Designing a minibinder against a Chloroflexota transcriptional repressor

The site on this transcriptional repressor from Chloroflexota posed a problem of mixed chemistry. Charged and polar side chains lay among small nonpolar patches and exposed loop backbone, so a binder had to cover the nonpolar surface while replacing the hydrogen bonds of any water it displaced. All structures and binding outcomes described here were computed, not measured.

Target sequence: MLYYAKLCKYKDLHMSCGERLAHELRKNGYRVTAQRTILLETIAHLGGHLSVQDIYQAAQQRLPGLNLATVYRTIDSLRDADLIDGYALGSEPMQFALRDREHPHGHLVCRNCGVVDDLDLSLVKSFAGDVRSAAGFHIDGSHLTLQGLCSACASDRSARSTGKA

Starting binder, 69 residues: GLKEQFKEFLEEVKKYGGDELEDDIEDFKENLKNYIENNKDKPKEEIEKGIEKAMKLFLKYIKEYAKQQ

Helix 2 of the binder ran past target R31 to Q35 and the loop around target G65, while helix 3 lay against target A34, I38, R62 and P64. Each round altered the current lead, initially this starting design, and was compared with it.

Round 1. Y35D replaced a helix 2 tyrosine that only grazed target G65. The substitution was predicted to weaken binding greatly and was dropped. No reliable bound arrangement emerged. So slight a contact did not explain the loss, although the ring may have supported the binder's fold, or a charge may have been unwelcome beside the loop.

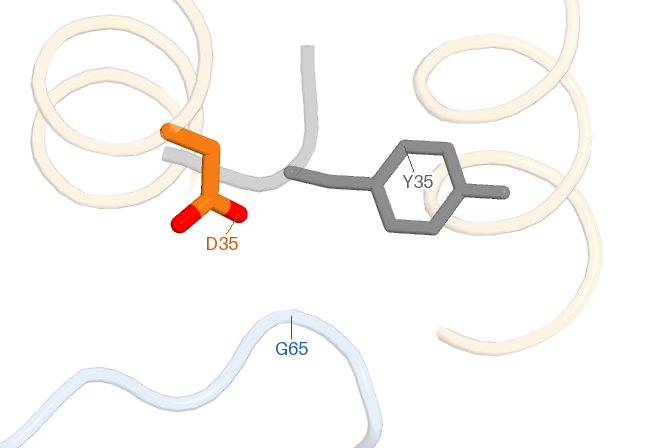
Y35D near target G65, with the old side chain gray, the new one orange and target residues blue. Each close-up shows one of several predicted models, with close polar atoms joined by dashes; the description keeps to bonds found in a majority of the models.

Round 2. E20K, D24L and E30H were made together in helix 2. Binder E20 had brushed target R31, D24 had hydrogen-bonded to the backbone of target A34, and E30 had brushed target N67 and R73. As a set, they appeared to disfavor predicted binding strongly and were discarded. The model could not place the variant with confidence. Removing acids near arginines and losing a backbone bond were both plausible causes.

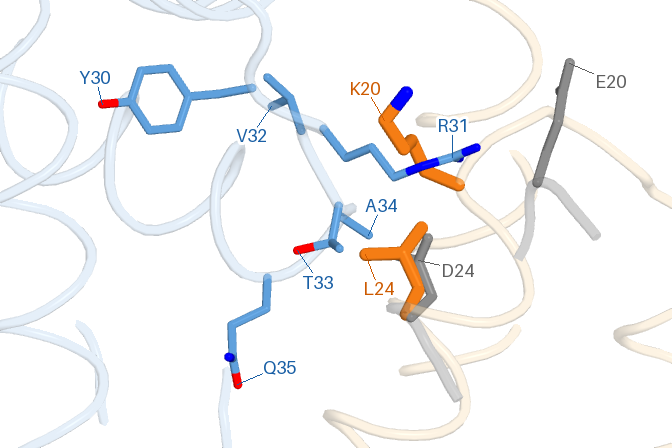
E20K and D24L, laid onto the earlier design's pose, beside target Y30 to Q35.

Round 3. E20A shortened the glutamate at the edge of target R31. The computed verdict was beneficial, and the variant became the current lead. The alanine made no lasting contact, but binder N34 gained a hydrogen bond to the backbone of target L66. The glutamate had probably contributed little in this pose, and the gain may have reflected a small resettling of the helix.

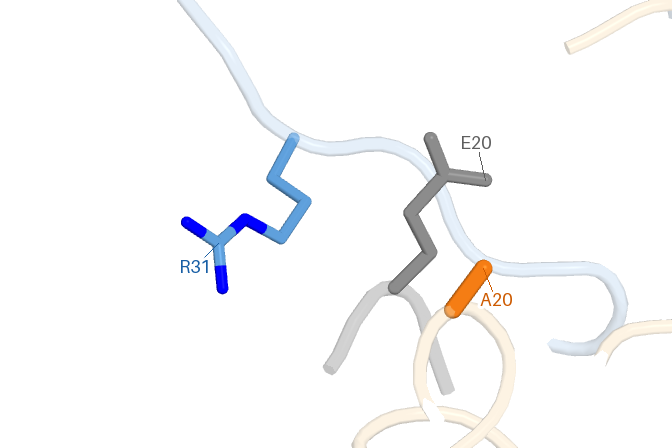
E20A beside target R31.

Round 4. D27V replaced a helix 2 aspartate that hydrogen-bonded to target T33 and rested against Q35. The mutant was classed as strongly affinity-reducing in the prediction and was rejected. It had no dependable pose. Valine cannot accept a side-chain hydrogen bond, so it probably left this polar patch without a partner.

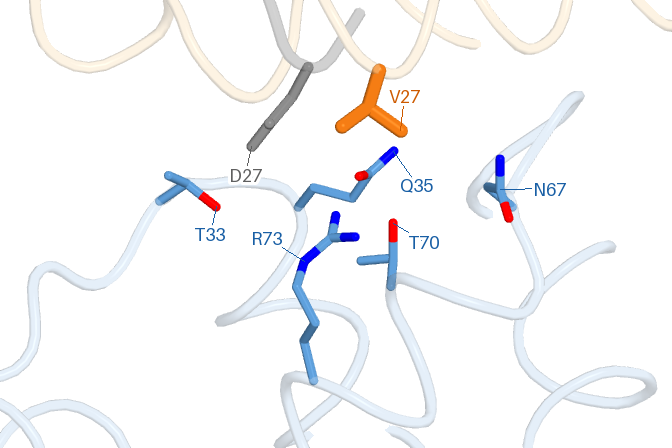
D27V with target T33, Q35, N67, T70 and R73.

Round 5. N31F and E64V were combined. Binder N31, in helix 2, had hydrogen-bonded to target Q35 and touched G65, whereas E64, in helix 3, had no persistent contact. Predicted affinity increased relative to the current lead, and both were carried forward. The new phenylalanine lay across target L63, P64 and G65, while the valine merely grazed target E19. Binder D27 traded packing on target Q35 for a hydrogen bond, and binder F58 settled against that glutamine. Binder A54 and L57 left target P64, with L57 moving onto I38. Covering the nonpolar loop with a ring was a likely benefit, though this round did not separate the substitutions.

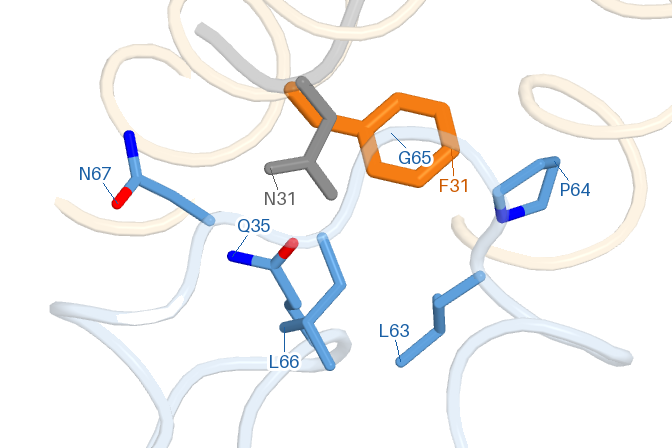
N31F with target Q35 and the loop from L63 to N67.

Round 6. L57K and Y61H altered helix 3. Binder L57 had rested on target I38, while Y61 had covered target A34, T37, I38 and E41 and hydrogen-bonded to E41 and R62. The pair was predicted to weaken binding sharply and was dropped. No convincing complex was obtained. Lysine brought charge to a nonpolar contact and histidine lacked tyrosine's reach, so either could have been responsible.

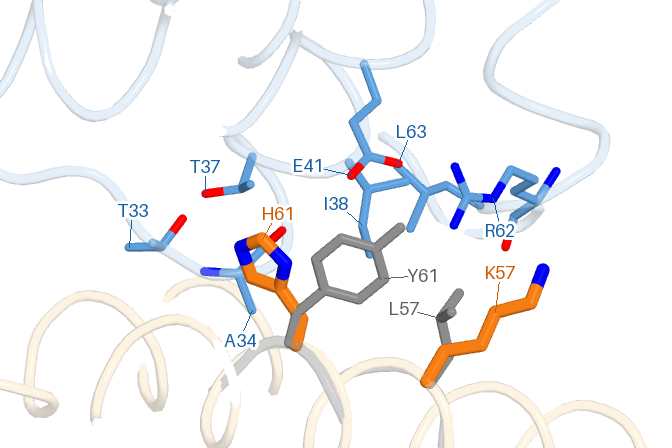
Y61H and L57K, laid onto the earlier design's pose, near target A34, T37, I38, E41 and R62.

Round 7. F31L exchanged the ring covering target L63, P64 and G65 for a branched side chain. Taken on its own, it appeared to disfavor modelled binding heavily, so phenylalanine stayed. Leucine touched target Q35, L63 and G65 but missed P64. Binder D27 lost its hydrogen bond to target Q35, and binder F58 came away from target Q35 and L63. Nonpolar character alone seemed insufficient without the reach to cover the proline.

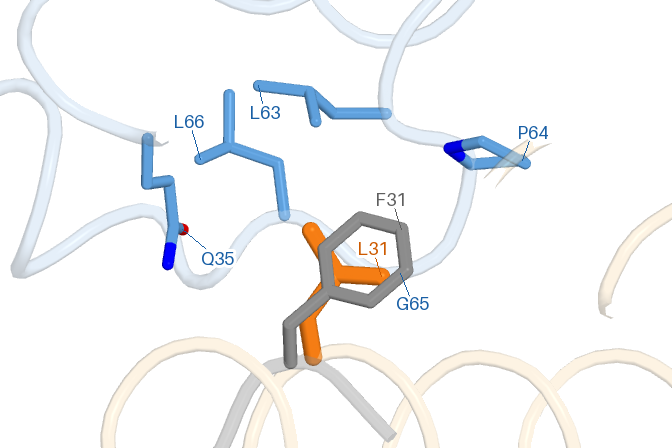
F31L with target Q35 and L63 to L66.

Round 8. D27K, E30V and L57K were introduced together. Binder D27 had hydrogen-bonded to target T33 and Q35, E30 had formed a salt bridge with target R73, and L57 had contacted target I38. The computed verdict was severely detrimental, and none was kept. The binder could not be positioned reliably. Making it more positive opposite an arginine-rich surface probably compounded the loss of those contacts.

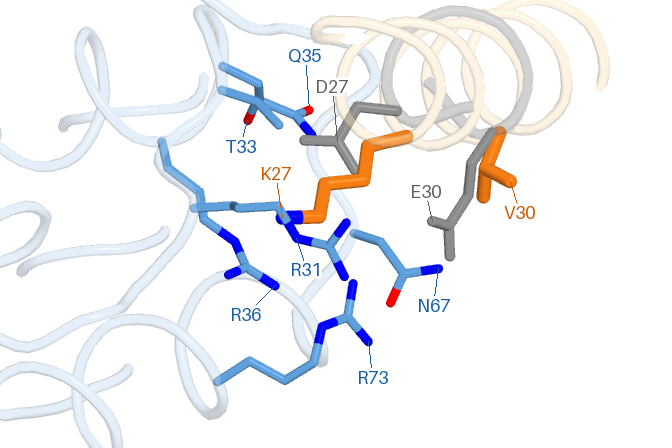
D27K and E30V, laid onto the earlier design's pose, near target T33, Q35, R36 and R73.

Round 9. A20E and V64E restored the original glutamates, and Y65R altered helix 3. Binder A20 had grazed target V32, V64 had grazed target E19, and Y65 had leaned on target R26. The mutant was classed as affinity-enhancing in the prediction and became the current lead. Binder E20 now formed a salt bridge with target R26 and lay against R31, and binder D27 again packed against target Q35. Binder R65 hydrogen-bonded to the backbone of target V32. It also pressed against target R26, as binder E64 did against target E19, putting like charges close together. The new bonds may have outweighed that repulsion, but no single substitution could be credited.

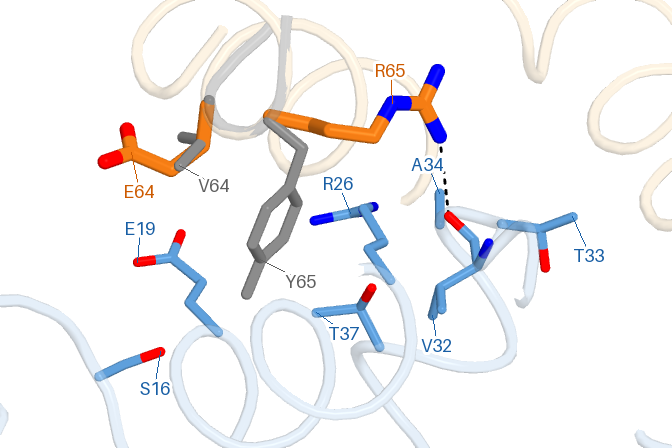
Y65R and V64E near target E19, R26, V32 and A34.

Round 10. E20Q and D27T neutralized the binder acid paired with target R26 and the one bonded to target T33 and Q35. Predicted affinity fell far below that of the current lead, which was retained. Neither new residue kept a stable contact. Polarity alone apparently could not replace the charge and geometry of one or both carboxylates.

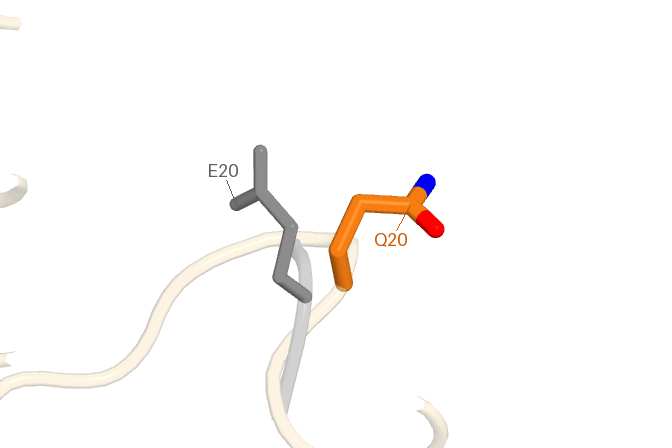
E20Q, with the old binder laid onto the new pose and no target residue close enough to be drawn.

Round 11. I62R and E64Y replaced helix 3 residues that touched target A34 and E19, respectively. Together they were predicted to weaken binding greatly and were rejected. The tyrosine hydrogen-bonded to target E19, but the arginine found no lasting partner. Binder E20 gained contacts with target R26 and V32, while binder L57 left target I38 and R62 and binder D27 lost its packing on target Q35. The added polar contacts probably could not repay the disturbed packing.

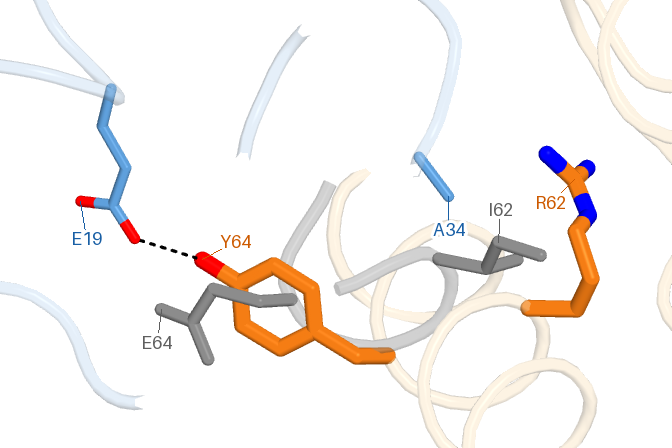
E64Y and I62R with target E19 and A34.

Round 12. D24E lengthened the binder acid that rested on target T33 and bonded to the backbone of A34. Taken on its own, it appeared roughly binding-neutral in the model and was not adopted. Glutamate preserved both interactions and, along with binder F58, gained packing on target A34. Binder I62, D27 and E64 lost packing on target A34, Q35 and E19, respectively, so gains and losses may have cancelled.

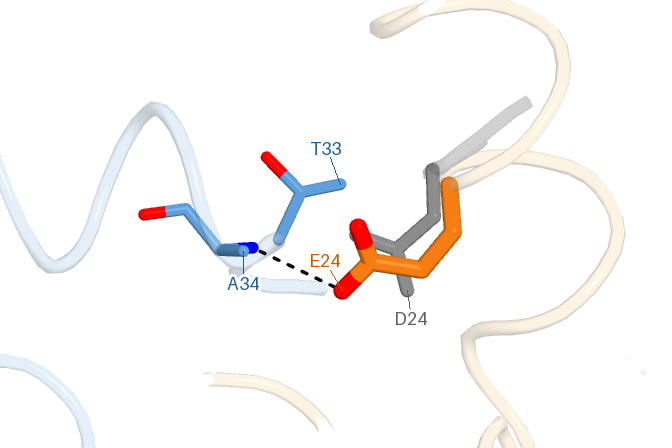
D24E with target T33 and A34.

Round 13. D24N and F31M changed the binder residues facing target T33 and A34 and the L63 to G65 loop, respectively. The computed verdict was essentially inconsequential, and the current lead stood. Asparagine kept the backbone bond to target A34, and methionine covered target L63, P64 and G65. Smaller contacts shifted, with binder A54 regaining target P64 and binder N34 losing its bond to target L66. Position 24 thus seemed to need a hydrogen-bond acceptor more than a charge, and methionine apparently supplied the reach that leucine had lacked.

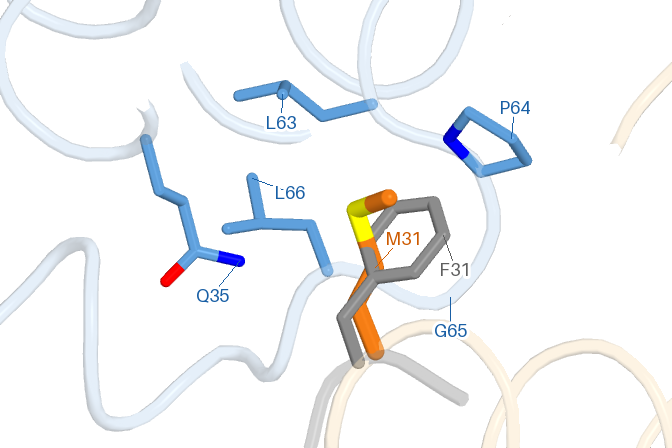
F31M with target Q35 and L63 to L66.

Round 14. D27E and Y61W enlarged the binder aspartate bonded to target T33 and Q35 and the tyrosine bonded to target E41 and R62. The mutant was classed as affinity-reducing in the prediction and was set aside. Glutamate kept the hydrogen bonds and added a salt bridge with target R36. Tryptophan covered target E19, A34, T37, I38 and E41 but made none of the tyrosine's hydrogen bonds, which was the more obvious liability.

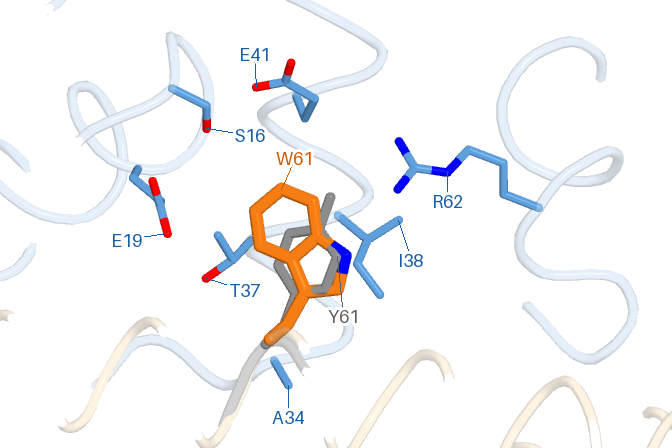
Y61W with target E19, A34, T37, I38, E41 and R62.

Round 15. L57N replaced the binder leucine lying against target I38 and R62. Predicted affinity decreased steeply relative to the current lead, and leucine was retained. No trustworthy pose was found. An amide of similar size probably made a poor cover for the isoleucine, consistent with the earlier variants carrying lysine here.

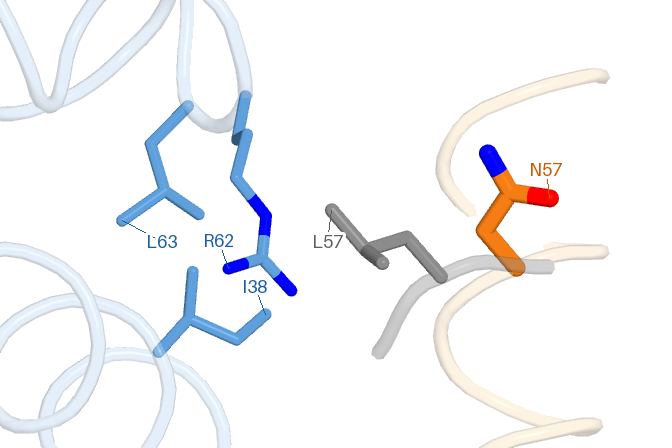
L57N with target I38, R62 and L63.

Round 16. Y61W alone replaced the binder tyrosine that spanned target A34 to E41 and bonded to E41 and R62. It was predicted to weaken binding greatly and was discarded. Tryptophan touched only target A34 and I38, suggesting that extra bulk could not replace the tyrosine's fit and hydrogen bonding. The milder loss in round 14 implied that D27E had partly compensated, perhaps through its salt bridge.

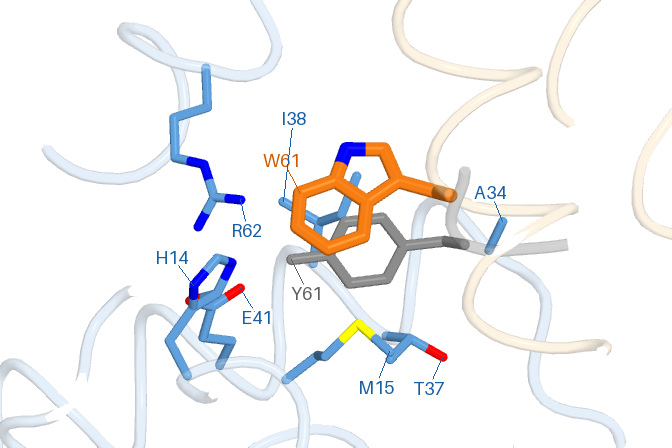
Y61W with target A34, T37, I38, E41 and R62.

Round 17. E64N removed the binder charge lying against target E19. Taken on its own, it appeared about neutral for predicted binding and was not carried forward. Asparagine only brushed target E19, and binder D27 lost its packing on target Q35. Either the repulsion had been minor or its relief was offset by lost contact.

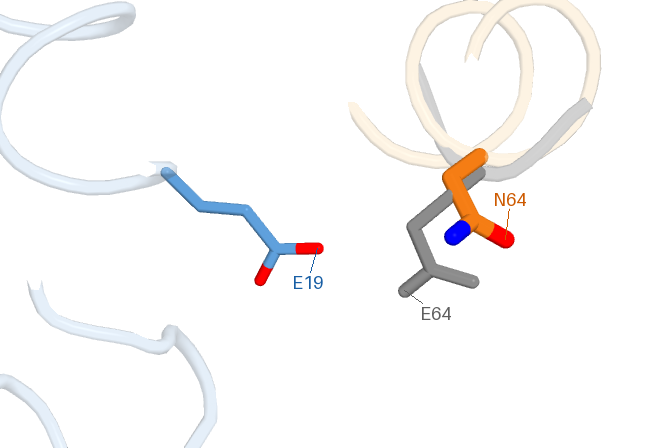
E64N beside target E19.

The best design overall came from round 9. It had a confidently modelled interface and was predicted to bind far better than the start, although it differed only by N31F and Y65R.

Final binder: GLKEQFKEFLEEVKKYGGDELEDDIEDFKEFLKNYIENNKDKPKEEIEKGIEKAMKLFLKYIKERAKQQ

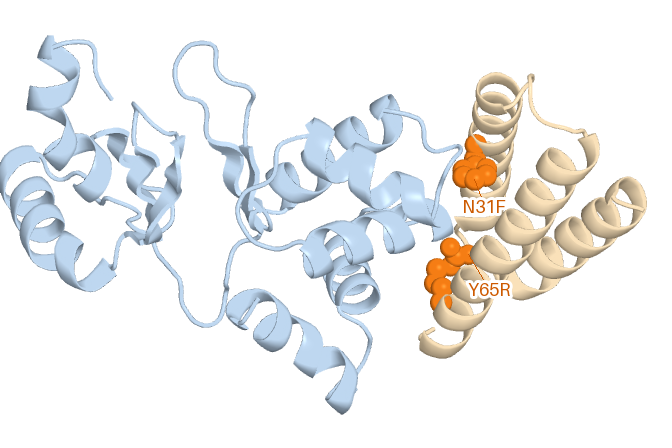
The final complex, with the target pale blue, the binder pale orange and the side chains that differ from the start shown as orange spheres.

For this target, the predictions favored nonpolar packing bordered by well-placed hydrogen bonds. The binder's packing came from phenylalanine or perhaps methionine at 31 over target L63 to G65, leucine at 57 against target I38, and tyrosine at 61, which also bonded to target E41 and R62. Binder Y35 was worth keeping against target P64, and F58 and I62 completed the contact with target Q35, L63 and A34.

On the polar side, the predictions favored a carboxylate at binder position 27 for target T33 and Q35, and an acceptor at 24 for the backbone of target A34. Binder D23 paired with target R31, and N34 bonded to the backbone of target G65 and L66. Glutamate at binder position 20 seemed useful only once it could reach target R26, in the design that also carried arginine at 65, while position 64 tolerated an acid or an amide. The changes to avoid were aspartate at binder position 35, leucine at 31, a polar residue at 57, tryptophan at 61 and loss of the acid at 27.